Engineer: The target is a DUF664 domain-containing protein from Chloroflexota, possibly just one domain of it.

Target sequence: MSSFKDAVKSGMNEYLVDLKTKLEGLTEAEIYWHATLGSNSIAWLVWHMARVEDGWINSTIAGGESVWDSGNWAERTGVTHENGDFGETDDEAPSLPVVDVGVVIDYYDAVRAAAFEVIDDMTDEDLSQSFTRGNRSVTWSWILGHVLVEEAQHLGQVGFIRGMIRGLNG

Starting minibinder: MSNYEEMIEFLSEVIENYPAYMSLESLEEFFSAIEFAKEKKENGEEIDEESFSIMRKPFEDFVDEIEESLQ

Predicted structure:
Amino acid sequence: MSSFKDAVKSGMNEYLVDLKTKLEGLTEAEIYWHATLGSNSIAWLVWHMARVEDGWINSTIAGGESVWDSGNWAERTGVTHENGDFGETDDEAPSLPVVDVGVVIDYYDAVRAAAFEVIDDMTDEDLSQSFTRGNRSVTWSWILGHVLVEEAQHLGQVGFIRGMIRGLNG
Amino acid sequence: MSNYEEMIEFLSEVIENYPAYMSLESLEEFFSAIEFAKEKKENGEEIDEESFSIMRKPFEDFVDEIEESLQ
């Protein structure tokens, strides 16, 4: 058990630390900027990474309220719940209200703390449990792998946007 | 405009409603005006004609930018 859970937690820690590093020195304008009409801002990507982790681990696996709900983060961020889809929205990437990105990072930190407690409590048998929604069934181990992949992809998108603005070394 | 808080709210609403239409330069002007307003509010200063004009200019520039792009 410990090796698999250790690897998952190590990856999760790596991309959150790297995300915070990539946000250093960015202005609010850079964080809210959209490269094209149909693209996502860094602000949205950071929020989305946290919401994906929260929904899959803290709600789906743990079976209770997400940190978003239990911490009343909708009110604290001002984000309306019209964007409850953790996957791709069809035609519009909603912009977040203008809020200090530090508030979004506080949410992410709370999500991560709860997620690590959920992972720590898992047994080998838990990892083989299935979750079914509609005609789709996935294991808890798949969910953990999916969260790693999705958040790492979005971190890559943050890095790409930063590179567009600041260049390779900026 | 009656005070700096109202100007902060106005500028923020434009960013929230039209962010995908804003260039990085336009966003920089908006956030700079928001910071200007926050600093003035924190210092207890009252809004006057000059400060109002400074804070309105980013919106005027944004409108001009959009109108030019439609030609």

Where is the site?

Analyst: It spans the target's helical residues Glu28, Ala29, Glu30, Tyr32 and Ile165, and loop stretches from Trp33 to Leu37 and Glu88 to Val98. All structures and outcomes here are computed, not measured, so real binding may differ.

Engineer: With the starting binder as the reference, what about L24A, E28Q and F31L?

Analyst: Binder Leu24 touches target Ala29, Glu30 and Trp33; binder Glu28 touches target Ala29; binder Phe31 meets target Glu28, Ala29, Tyr32 and Val98. The combination is expected to hurt. No reliable pose emerges, perhaps because two hydrophobic side chains shrink at once.

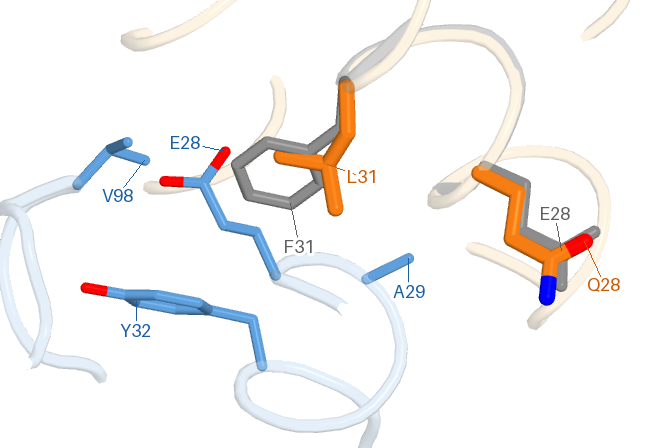
F31L and E28Q near target Glu28, Ala29, Tyr32 and Val98, with old side chains gray, new ones orange and target residues blue. These views use one predicted model apiece and draw its polar contacts as dashes; the text counts only contacts that most of the models share.

Engineer: And Y21G, F31L and E35N?

Analyst: Besides replacing Phe31, these remove binder Tyr21, which rests on target Leu37, and binder Glu35, which sits near the like-charged target Glu28. This is expected to hurt too, leaving the placement uncertain. Losing two aromatic rings may outweigh any relief from charge repulsion.

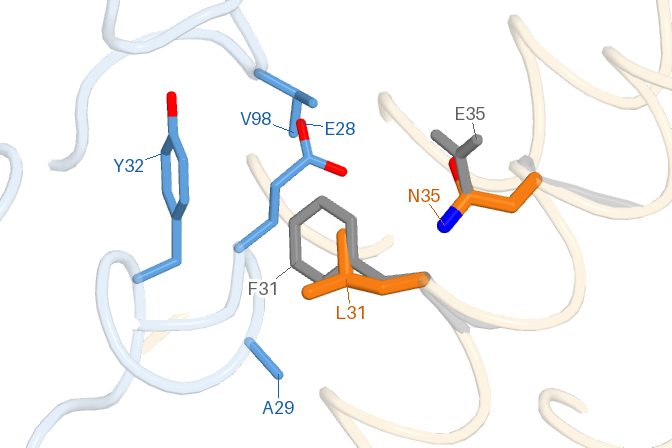
F31L and E35N beside target Glu28, Ala29, Tyr32 and Val98.

Engineer: What do L24F and E28D do?

Analyst: Both old residues contact target Ala29, with Leu24 also reaching Glu30 and Trp33. The pair is expected to hurt, and the binder finds no convincing position. Phenylalanine may fit poorly, or the shorter aspartate may fall short.

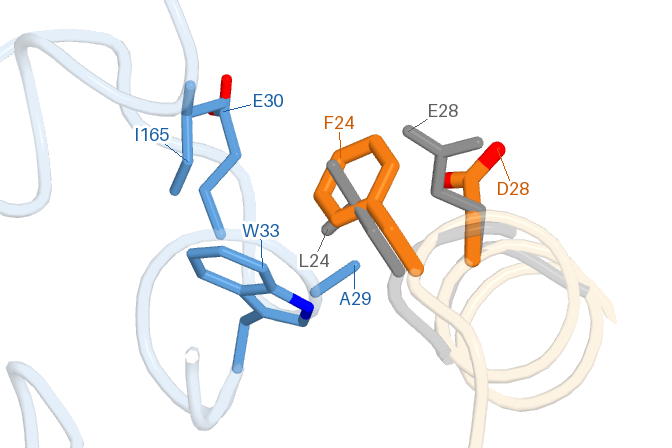
L24F and E28D with target Ala29, Glu30, Trp33 and Ile165.

Engineer: How about P19D with A20L?

Analyst: Binder Pro19 lies against target His34 and Ser95, and binder Ala20 against His34 and Leu37. Replacing them this way is expected to hurt. The docking is unresolved; this close approach may have little room for a charge or a larger side chain.

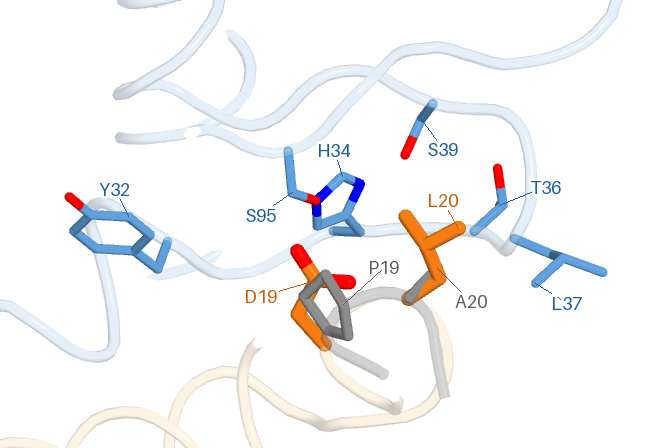
P19D and A20L near target His34, Leu37 and Ser95.

Engineer: And P19R with A20S?

Analyst: The same two residues beside target His34 are replaced, and again the candidate is expected to hurt, with no dependable pose. Arginine's bulk or serine's polarity could be responsible.

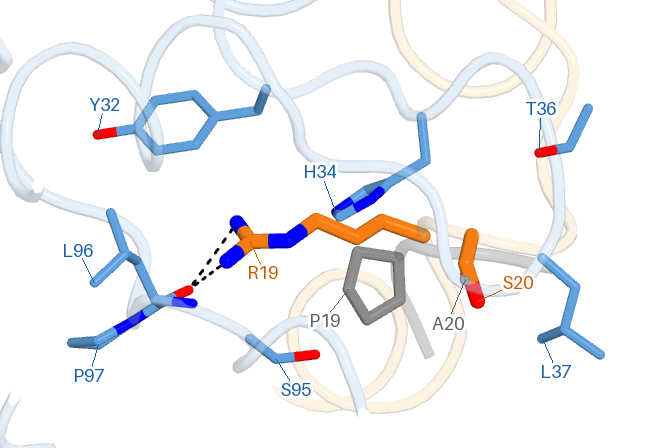
P19R and A20S near target His34, Leu37 and Ser95.

Engineer: What about I15M, E16R and L24Q?

Analyst: Binder Ile15 touches target Val98. Binder Glu16 contacts target Pro97 and Val98, hydrogen bonding to the latter's backbone, while Leu24 covers the target's Trp33 patch. Together the changes are expected to hurt. No clear interface forms, plausibly because that bond is disturbed or glutamine suits the patch poorly.

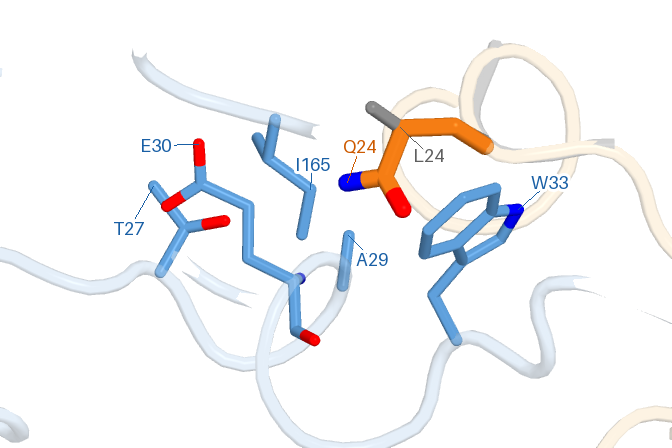
L24Q beside target Ala29, Glu30 and Trp33.

Engineer: How do E16S, P19A and Y21R fare?

Analyst: The old residues meet target Pro97 and Val98, His34 and Ser95, and Leu37, respectively. This set is expected to help greatly and becomes the reference. Binder Ser16 keeps the Pro97 contact and the bond to Val98's backbone, Ala19 only grazes target Tyr32, His34 and Ser95, and Arg21 still rests on Leu37. Smaller side chains may let the helix settle, and alanine restores the backbone NH that proline lacks, but no change can be credited alone.

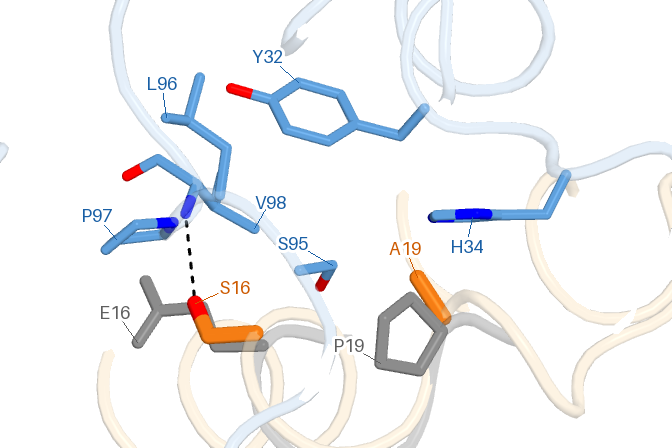
E16S and P19A with target His34, Ser95, Pro97 and Val98.

Engineer: What happens with S16G and L27E?

Analyst: Binder Ser16 holds that backbone bond, and binder Leu27 lies on target Ala29 and Trp33. The pair is expected to hurt badly, with no trustworthy pose. Glycine has no hydroxyl and weakens helices, while glutamate brings charge to a nonpolar contact; either could matter.

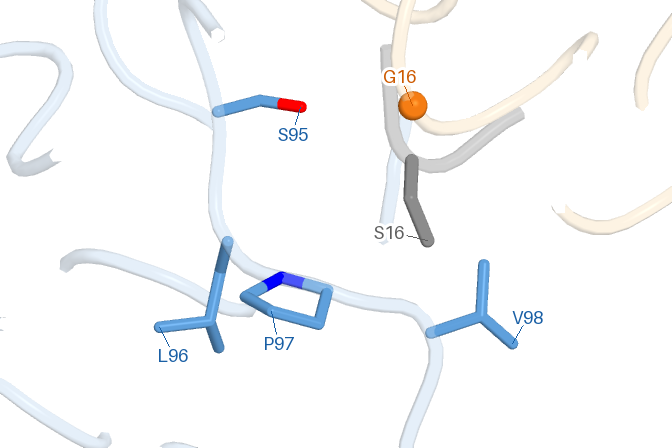
S16G beside target Ser95, Leu96, Pro97 and Val98.

Engineer: And I15V with R21K?

Analyst: Binder Ile15 contacts target Val98, and binder Arg21 contacts target Leu37. Though conservative, these changes are expected to hurt considerably. The binder has no settled position, suggesting that reach or shape matters at one or both sites.

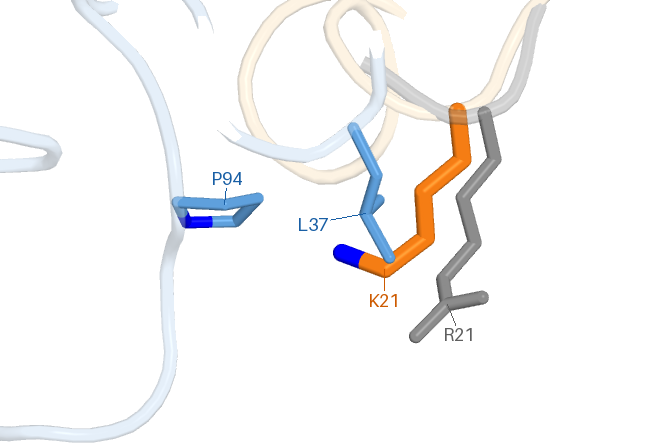
R21K near target Leu37 and Pro94.

Engineer: What about M22L and L27Y?

Analyst: Binder Met22, in a loop, just brushes target Trp33, while Leu27 sits against Trp33 and Ala29. This candidate is expected to hurt a great deal. Leu22 still only brushes Trp33. Tyr27 keeps the old contacts and adds target Tyr32, including a hydrogen bond to its backbone, but binder Ser16 loses its bond to target Val98. The larger ring may shift the binder, gaining locally at a cost elsewhere.

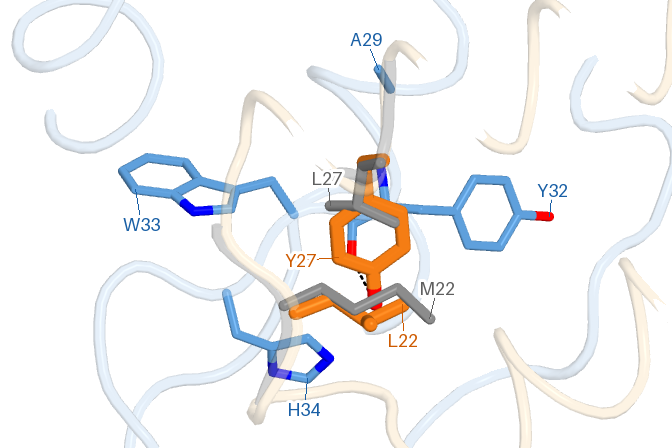
L27Y and M22L with target Ala29, Tyr32, Trp33 and His34.

Engineer: How about M1G and I54L?

Analyst: Neither binder Met1 nor Ile54, in the third helix, steadily touches the target. The changes are expected to help, and this becomes the reference. The new residues also stay clear, yet binder Tyr18 now meets target Glu88, Ala20 meets target Glu92, and Ala19's backbone hydrogen bonds to target Ser95. A subtle repacking is possible, but the contacts do not reveal the cause.

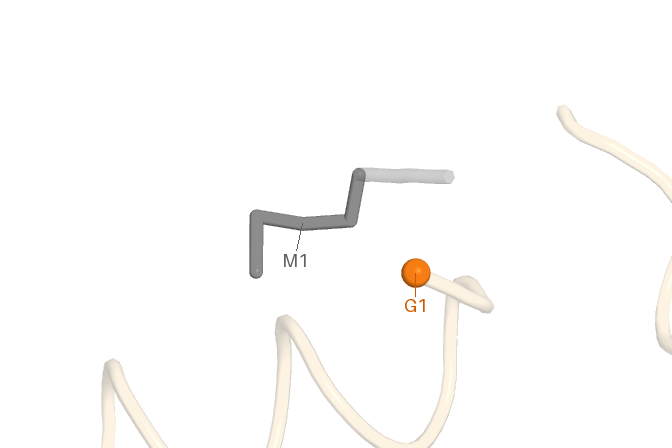
M1G, with no target residue close enough to draw.

Engineer: What do N17K and E35N do?

Analyst: Binder Asn17 skims target Glu88, Glu92 and Ser95, and binder Glu35 still faces the negative target Glu28. This pair is expected to help and is carried into the reference. Lys17 forms a salt bridge with Glu88, and Asn35 hydrogen bonds to target Glu28. Both plausibly suit this acidic surface, though their shares are unknown. E35N also appears in the earlier candidate with Y21G and F31L, so its company seems to matter.

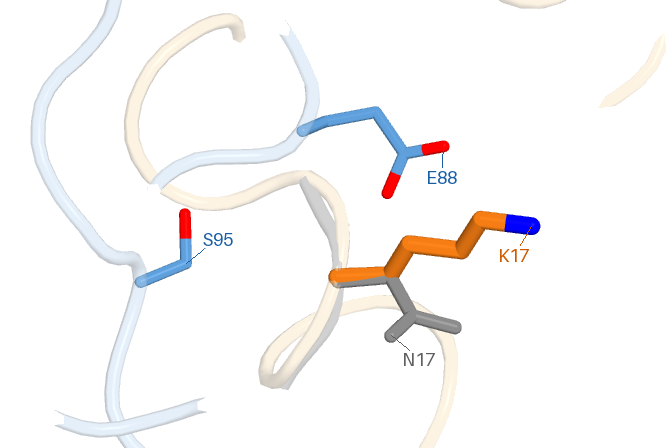
N17K beside target Glu88 and Ser95.

Engineer: And K17N, R21Y and L24H?

Analyst: Binder Lys17 pairs with target Glu88, Arg21 now bridges to target Glu92 as well as touching Leu37, and Leu24 covers the Trp33 patch. The trio is expected to hurt severely. The pose is uncertain, perhaps because both salt-bridging side chains go as a hydrophobic contact turns more polar.

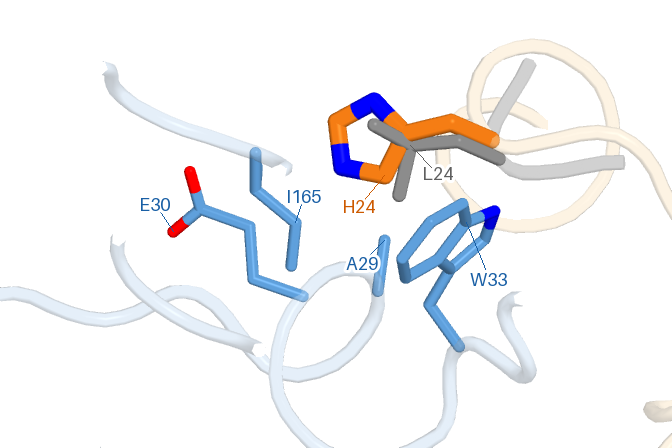
L24H near target Ala29, Glu30 and Trp33.

Engineer: What about A19Y with F31Q?

Analyst: Binder Ala19 nestles against target Ser95, bonding through its backbone, and Phe31 spans target Glu28, Ala29, Tyr32 and Val98. These changes are expected to hurt heavily, with no credible docking. Tyrosine probably crowds the loop, and glutamine may be a poor substitute for a broad nonpolar ring.

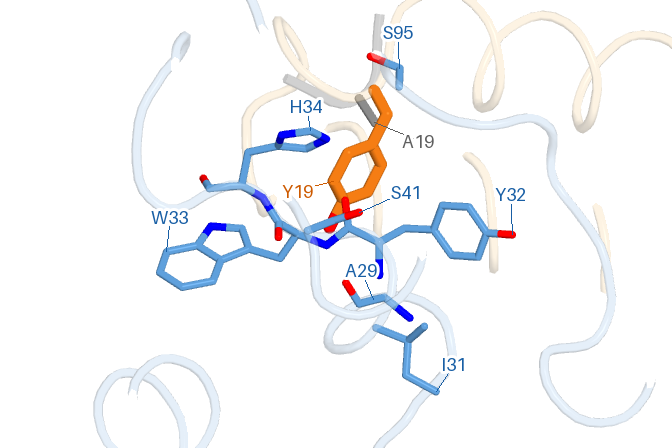
A19Y near target Tyr32, Trp33, His34 and Ser95.

Engineer: How do K17E and L24A fare?

Analyst: They replace the binder's partner for target Glu88 and its leucine on Ala29, Glu30 and Trp33. The candidate is expected to hurt sharply and lacks a stable placement. Glutamate would likely repel Glu88, and alanine would cover less of the patch.

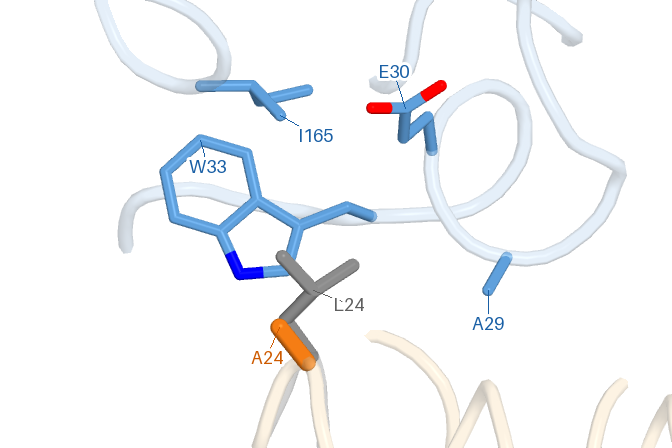
L24A beside target Ala29, Glu30 and Trp33.

Engineer: And K17R, F31N and L70R?

Analyst: Binder Lys17 bridges to target Glu88, Phe31 lies by target Tyr32 and Val98, and Leu70 has only a glancing contact with target Thr89. The set is expected to hurt greatly, giving no reliable pose. Arginine preserves the charge at 17, so losing the Phe31 ring is a reasonable suspect, though it is not isolated.

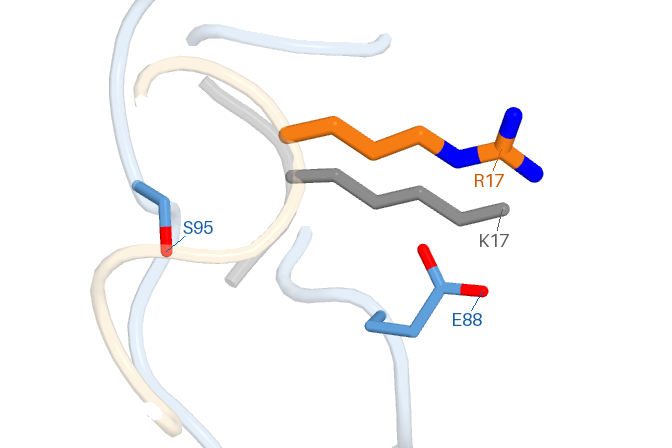
K17R near target Glu88 and Ser95.

Engineer: Which design comes out best overall?

Analyst: The one carrying M1G, E16S, N17K, P19A, Y21R, E35N and I54L. It is predicted to be far better than the start, with a confidently modelled interface.

Final sequence: GSNYEEMIEFLSEVISKYAARMSLESLEEFFSAINFAKEKKENGEEIDEESFSLMRKPFEDFVDEIEESLQ

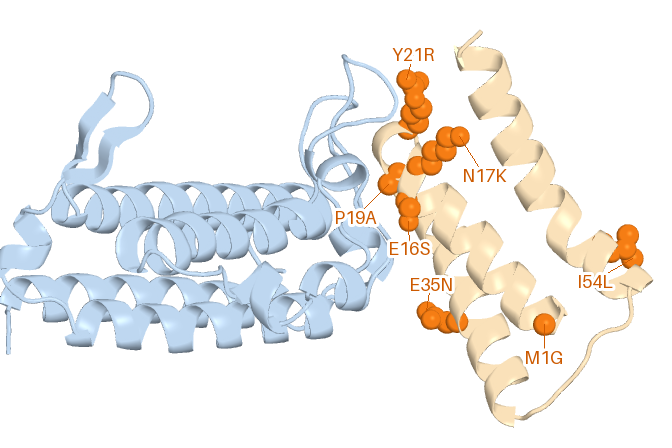
The final complex, with the target pale blue, the binder pale orange and side chains that differ from the start as orange spheres.

Engineer: So what does this target want from a binder?

Analyst: The predictions favor hydrophobic contacts flanked by polar partners. On the binder's second helix, Leu24 and Leu27 cover target Ala29 and Trp33, Phe31 reaches target Tyr32 and Val98, and neutral Asn35 bonds to target Glu28. On the first helix, Ser12 and Ile15 meet target Val98, and Ser16 bonds to its backbone. Small alanines at 19 and 20 bring the binder's backbone close enough to bond to target Ser95, while positive Lys17 and Arg21 pair with target Glu88 and Glu92.

They disfavor bulk or charge at binder positions 19 and 20, acids facing the target's glutamates, trimming Ile15 or Arg21, and the replacements tried for Leu24, Leu27 and Phe31. Every candidate combines changes, so these preferences are inferences from the overall pattern.